# Minibinder mutations against a HicB-like antitoxin

The target is a bacterial protein containing a HicB-like antitoxin domain.

Target sequence: MGKYIFQAFLTPEDEGGYSVEFPDLPGCFSCGDTFHDAVAMGADAAKTYVASLLGRGETVPEPQHHSHPSGTDSVMVFFEADPTYIVEGAVISAAEASRRLGVSPGRITHMLDAGVLDGYREGRRTWVSVASIEKRLSETPKVGRPRKAQMA

Starting binder: SSLLDNFTTFALEMKGDDEVVEFLGPGVNLEEFERFMRELSEEQRRELKELIEELERKMEEGFASEEDIERVFDEHKRRIREILERNMQ

Structure prediction before any mutation:
């Protein structure tokens, strides 16, 4: 688990809400209906972006301070990430992972804790990497692939 | 309180004369957080402003290493907790 700090720019939208971009993470964008939601969605986007870089073995850009454009807010976002947190591609619920692997939901939790499956917990939800499930199923017959879950 | 027990994702921003700390992790109760931030003393607000300004200066100087980033991360988390815990005695 690595620790990261990156500057984000939040731009107010005419109809309300904010759009978010990270000057040091090219292509990392999000938005939200309130300031808090925009920062939260931005942090999740940045965490996903960095996790993807780490998972591909790519270098994470060095954080820098940038003068923010007029009419924007500058925020310093702190987060933790590692390559097992978010994988490029879809995640599914632990219940769906249980059905695909033919094991109990409790077994899924144990497999996540043991590092046999990749995934994360957020609130009361447990999310499992489809790629890690497909890797386990390559030792057994595969099932169909879920749609990629990508949100700003 | 649960707000301060274990936060790992957060943001710091100076918006006008207001200090903004956002707790972004799972389990954050936004209504409780917003009420808590409105109840901060002038001293707590001043201390958060100083912490934000220190971070901005550090970002301008640049980080020496990934270990330096981790140190700053942990220091800011600790100091935010200490400032805010005064309302929770």
């Amino acid at each position: 688990m690595g620790k990261y700090i990156f500057q984000a720019f939040l731009t107010p939208e005419d109809e309300g809400g904010y759009s978010v971009e990270f000057p040091d993470l090219p292509g990392c964008f999000s938005c939200g209906d309130t300031f808090h939601d925009a920062v939260a969605m931005g942090a999740d986007a940045a965490k996903t972006y960095v996790a993807s870089l780490l998972g591909r073995g790519e270098t994470v850009p060095e954080p820098q301070h940038h003068s923010h454009p007029s009419g924007t807010d500058s925020v310093m976002v702190f987060f933790e990430a590692d390559p097992t947190y978010i994988v490029e591609g879809a995640v599914i619920s632990a219940a769906e992972a249980s059905r695909r692997l033919g094991v109990s939901p409790g077994r899924i939790t144990h497999m996540l804790d043991a590092g046999v499956l990749d995934g994360y917990r957020e609130g009361r939800r447990t999310w499992v990497s489809v790629a890690s499930i497909e890797k386990r199923l390559s030792e057994t017959p595969k099932v169909g692939r879920p749609r990629k879950a990508q949100m700003a | 309180s649960s707000l301060l027990d274990n936060f790992t994702t957060f943001a710091l921003e100076m918006k006008g004369d207001d200090e903004v700390v956002e707790f972004l992790g799972p389990g954050v109760n936004l209504e409780e957080f917003e009420r808590f931030m409105r109840e901060l003393s002038e001293e707590q607000r001043r201390e958060l402003k100083e912490l934000i300004e220190e971070l901005e200066r550090k970002m301008e100087e640049g980080f020496a290493s990934e270990e330096d980033i981790e140190r700053v991360f942990d220091e800011h988390k600790r100091r935010i907790r200490e400032i805010l815990e005064r309302n929770m005695q």

All structures and binding outcomes here are computed predictions, not measurements.

## The binder's strands and middle helices

What does E13H, in the binder's first strand, do to the starting design? Predicted binding is stronger. Both side chains lie against target F35 and V75, but glutamate also puts a negative charge near target D73. Histidine probably relieves that repulsion while preserving the packing. This variant becomes the reference, the best design so far and the basis for the next trial.

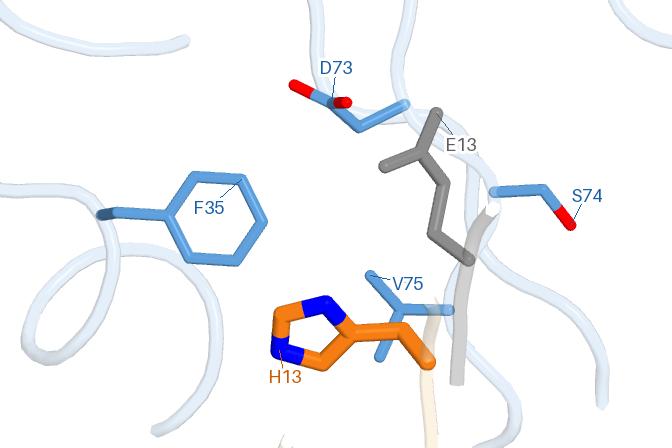
E13H beside target F35, D73, S74 and V75, with the old side chain gray, the new one orange and target residues blue. These views use one predicted model apiece and draw its polar contacts as dashes; the discussion ignores those that don't recur across predictions.

How does the binder fare with F10M in strand 1 and L55W in helix 3? It is predicted to bind far worse, so neither mutation is kept. M10 retains the backbone hydrogen bond and packing with target F78, and W55 still meets target I5, M76 and F78. However, binder T8 loses target E80, and binder T9 trades target K47 for F79. Methionine may fit less well than a flat ring, or tryptophan may crowd the patch; this trial cannot separate the two.

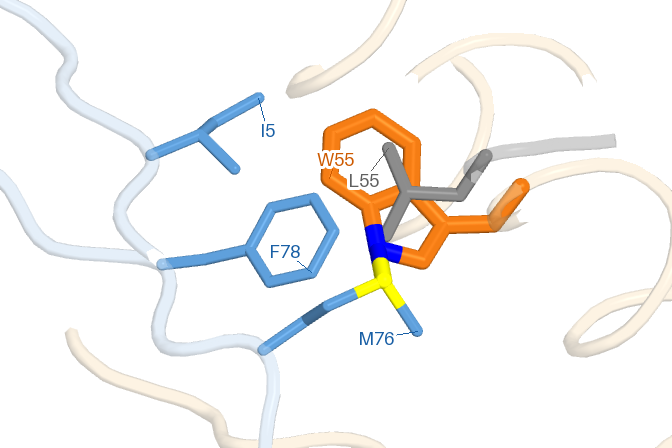
L55W with target I5, M76 and F78.

What follows from E19V in strand 2? Predicted binding is stronger, and V19 joins the reference. Neither residue makes lasting contact with the target, while binder K15 loses its salt bridge to target D73 and binder M59 leaves target I5. The contacts do not explain the gain, though valine's preference for strands might help the fold.

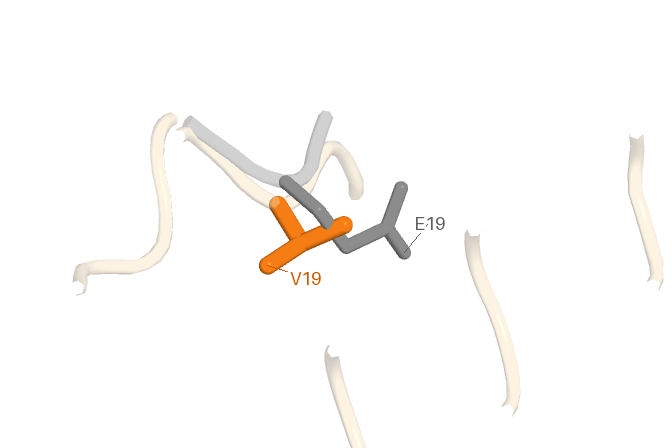
E19V, with no target residue near enough to draw.

What happens when F33Q in helix 2 accompanies I52L in helix 3? The variant is predicted to bind better, and both mutations are carried forward. Neither position had a steady partner before; now Q33 grazes target H36 and L52 brushes target M76. Such faint contacts explain little, and neither mutation can be credited alone.

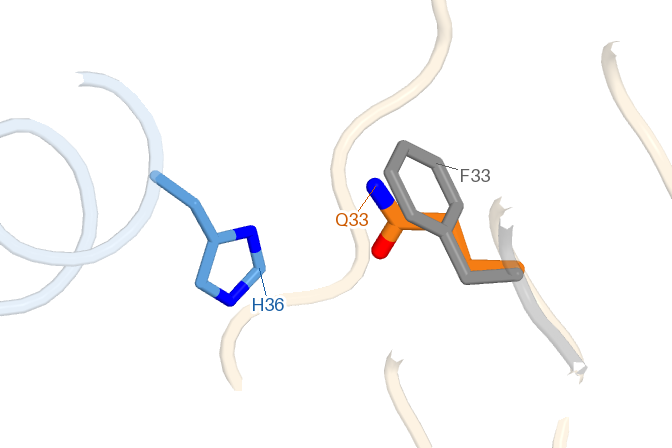
F33Q near target H36.

## The strands and the loop before strand 1

How do T9G in the loop and H13R in strand 1 compare with the reference? Predicted binding is about the same, and the pair is dropped. Glycine gives up threonine's hydrogen bond and packing with target K47 and only skims target F78. Arginine rests on target F35 and V75 as histidine did. A new backbone hydrogen bond between binder F23 and target H36 may offset some of the loss.

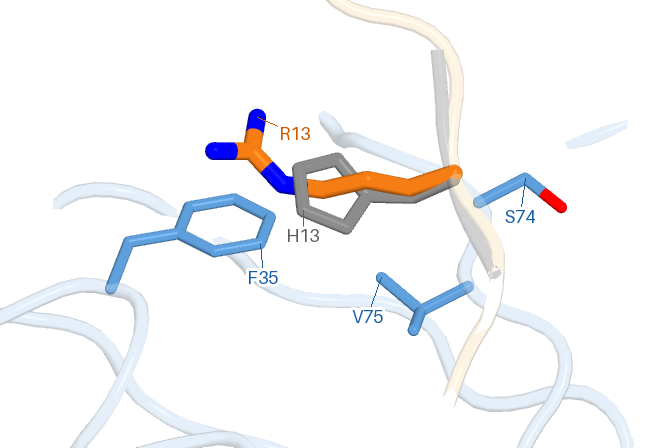
H13R with target F35, S74 and V75.

Does F23S in strand 2 alter predicted binding? Hardly, so F23 stays. Ring and hydroxyl alike make only glancing contact with target H36, which may explain the tolerance. Elsewhere, binder T8, A11 and L12 lose some packing, while binder F63 gains a backbone hydrogen bond with target E62.

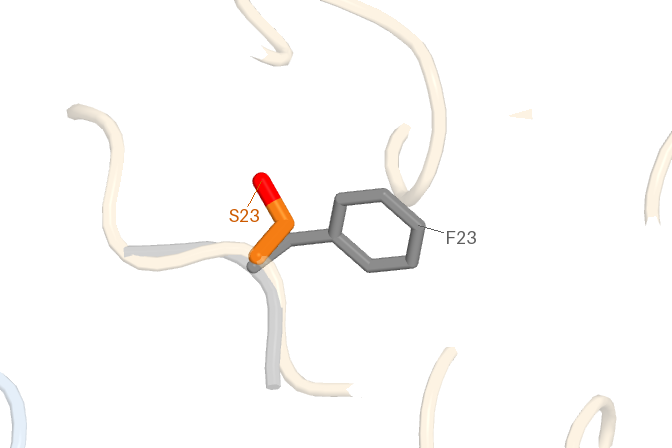
F23S, with no target residue within drawing distance.

What is the effect of T8E in the loop? Predicted binding holds level, and the reference is unchanged. Threonine sits against target E80, whereas glutamate only brushes target F78, F79 and E80, perhaps because like charges keep apart. Neighboring binder T9 picks up contact with target F79.

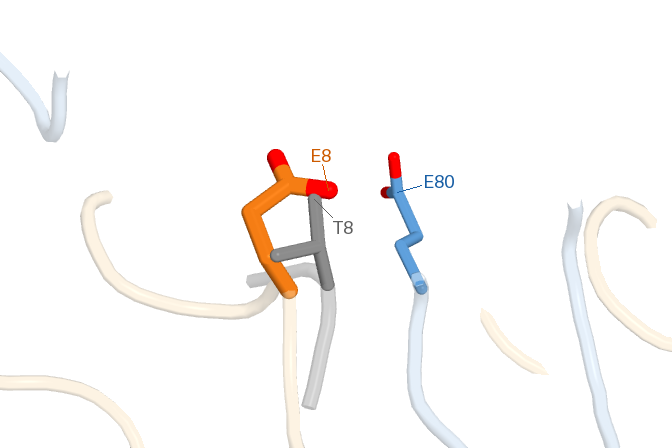
T8E beside target E80.

## Helices 3 and 4

How does F73Y in helix 4 perform? It is predicted to bind about as well as the reference and is not adopted. Tyrosine covers the same target residues as phenylalanine: K3, I5, F78 and F79. The shared ring seems to do the work, with the hydroxyl simply accommodated.

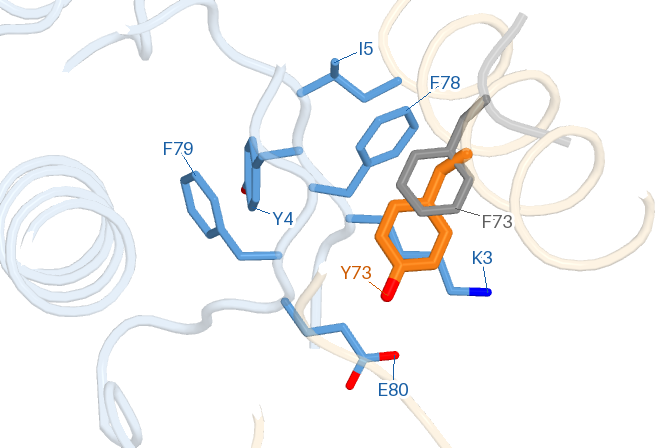
F73Y among target K3, Y4, I5, F78, F79 and E80.

And F73R, combined with F10L in strand 1? Predicted binding is far weaker, and both are discarded. L10 keeps its backbone bond and packing with target F78. R73 lies along target K3, Y4, I5 and F78, hydrogen-bonds to the backbone of Y4 and F79, and forms a salt bridge with E80. Yet binder I69 and V72 both lose target I5. The new polar bonds may not repay the disturbed hydrophobic packing, although losing the ring at binder position 10 could also contribute.

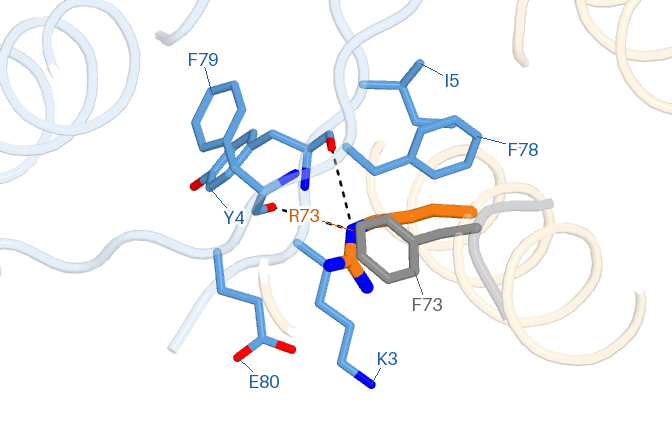
F73R with target K3, Y4, I5, F78, F79 and E80.

What does E56Q do in helix 3? Predicted binding scarcely moves, so E56 remains. The acid and the similarly shaped amide both lean on target H65, suggesting that this contact does not need a negative charge.

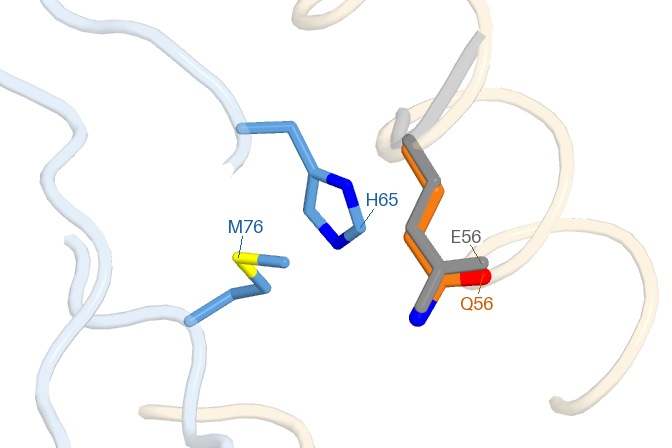
E56Q near target H65 and M76.

## Around the target strand from M76 to E80

Where does the binder loop mutation T8Y leave predicted binding? About where it was, and T8 is retained. Tyrosine meets target E122 and G123 in place of E80. Binder T9 also hydrogen-bonds to target E122, and binder P26 reaches target V91 and W127. A wider footprint evidently need not improve the prediction.

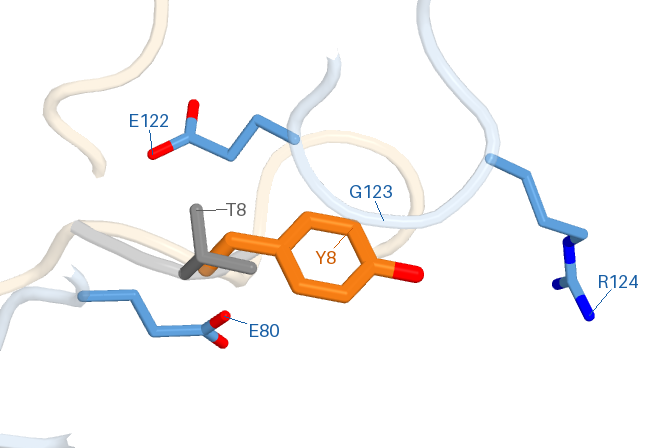
T8Y with target E80, E122, G123 and R124, the old binder overlaid on the new pose.

What comes of pairing D5N in helix 1 with L12W in strand 1? The binder is predicted to bind worse, so the reference stands. Position 5 has no stable target contact in either form. W12 preserves the backbone bond to target M76 and the packing on F78, but binder T8, A11 and L55 lose target E80, V77 and I5, respectively. The bulky indole may displace its neighbors, though an effect of D5N cannot be excluded.

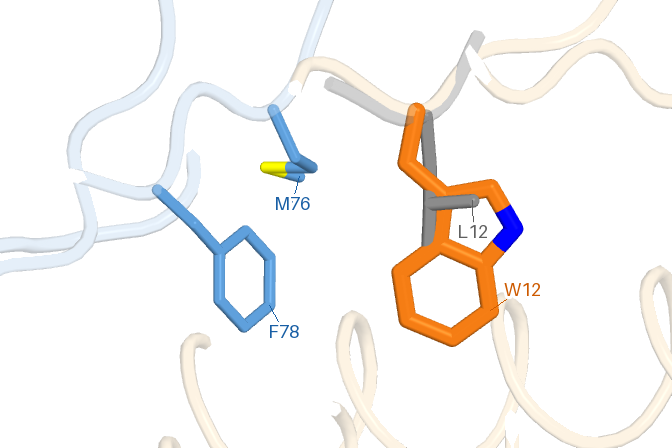
L12W with target M76 and F78.

How does the design respond to Q33L in helix 2 plus F73K in helix 4? Predicted binding is much weaker, and neither is kept. L33 loses the faint contact with target H36. K73 touches target K3, Y4 and I5 but leaves F78 and F79, and binder I69 and V72 again part from target I5. Both trials placing a positive charge at position 73 fare badly, which points to a need for the ring, although each includes another mutation.

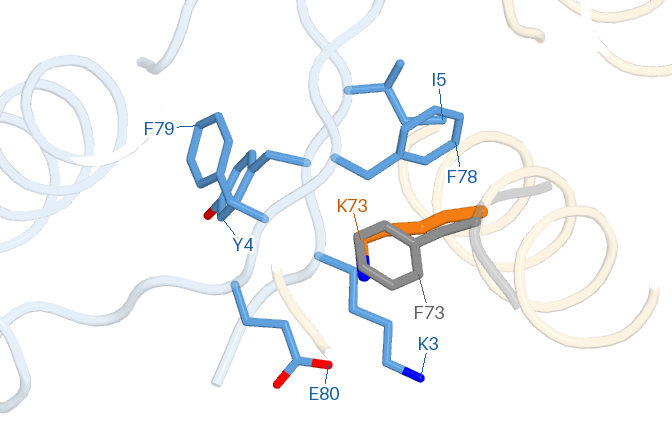
F73K among target K3, Y4, I5, F78, F79 and E80.

## The target's histidines and lysines

What if E56R in helix 3 comes with D74H in helix 4? Predicted binding is essentially unchanged, and the pair is set aside. R56 still lies against target H65, though binder E60 loses its hydrogen bond there. H74 stays against target K3 without aspartate's salt bridge. These polar bonds appear dispensable, unless opposing effects cancel.

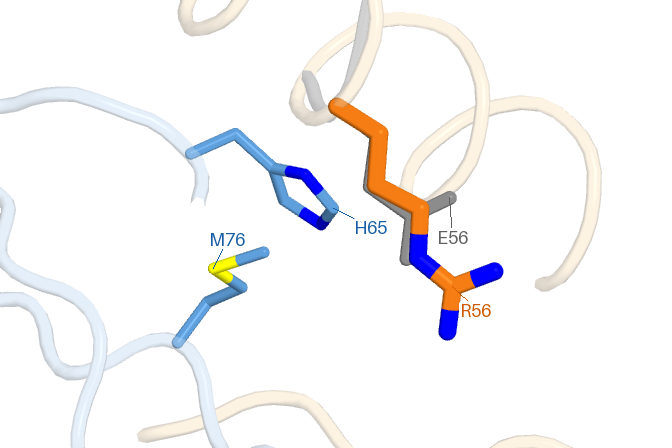
E56R beside target H65 and M76.

How does L30K in helix 2 compare? It is predicted to bind about equally well, so L30 stays. Lysine maintains leucine's contact with target H36 and adds a salt bridge to target D37. Competition from water may leave that bridge with little net value.

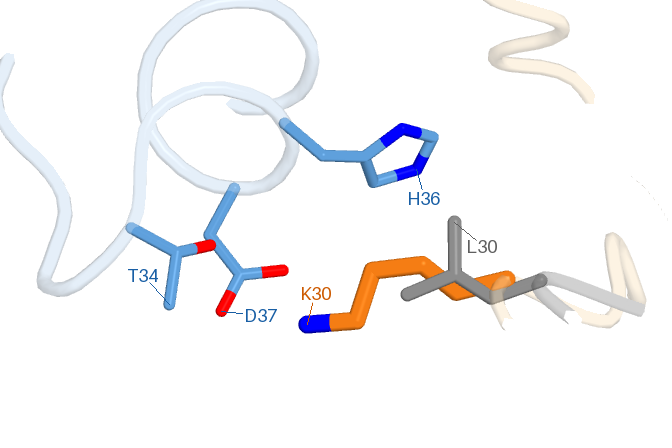
L30K with target T34, H36 and D37, the old binder superimposed on the new pose.

What results from T9D in the loop together with E70R in helix 4? Predicted binding stays similar, and neither is adopted. D9 replaces threonine's contacts to target K47 with a salt bridge, touches target F79 and hydrogen-bonds to the backbone of target E80. Where E70 rested on target K3, R70 brings like charges together. A gain and a penalty may cancel, but neither is tested alone.

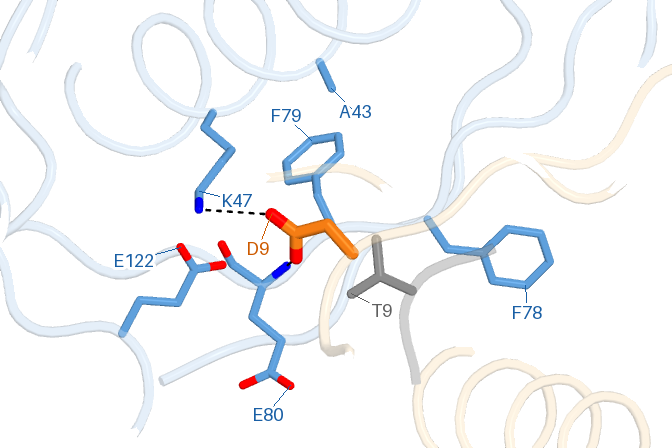
T9D with target A43, K47, F78, F79, E80 and E122.

## The whole interface

The best design carries E13H, E19V, F33Q and I52L. It is predicted to bind far better than the start, with a confidently modeled interface.

Final binder: SSLLDNFTTFALHMKGDDVVVEFLGPGVNLEEQERFMRELSEEQRRELKELLEELERKMEEGFASEEDIERVFDEHKRRIREILERNMQ

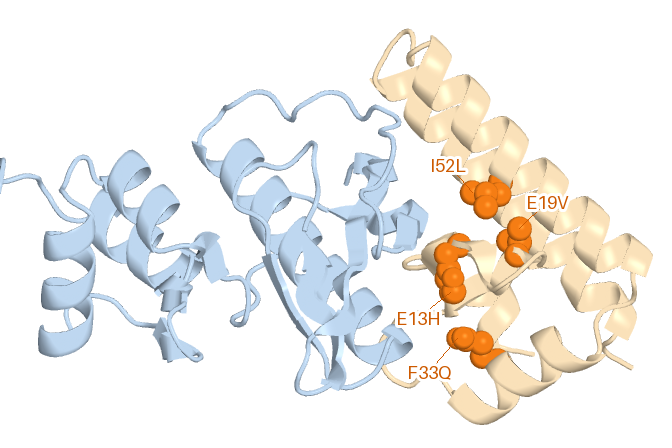
The final complex, with the target pale blue, the binder pale orange and side chains that differ from the start as orange spheres.

The predictions favor a binder strand whose F10 and L12 pair through the backbone with target F78 and M76. Beside it, hydrophobic binder residues L55, M59, I69 and V72 cover the patch around target I5, M76 and F78, joined by an aromatic ring, phenylalanine or tyrosine, at position 73. Histidine is preferred to an acid at binder position 13, near target D73. Binder V19 and the Q33/L52 pair are also favored, for reasons the contacts leave open.

Binder positions 8, 23, 30 and 56 tolerate the substitutions tried, and no variant with an added salt bridge is predicted to bind better. The predictions argue against tryptophan at binder position 12 or 55, a positive charge at 73, and removing the ring at 10, with the caution that each of these warnings comes from paired mutations.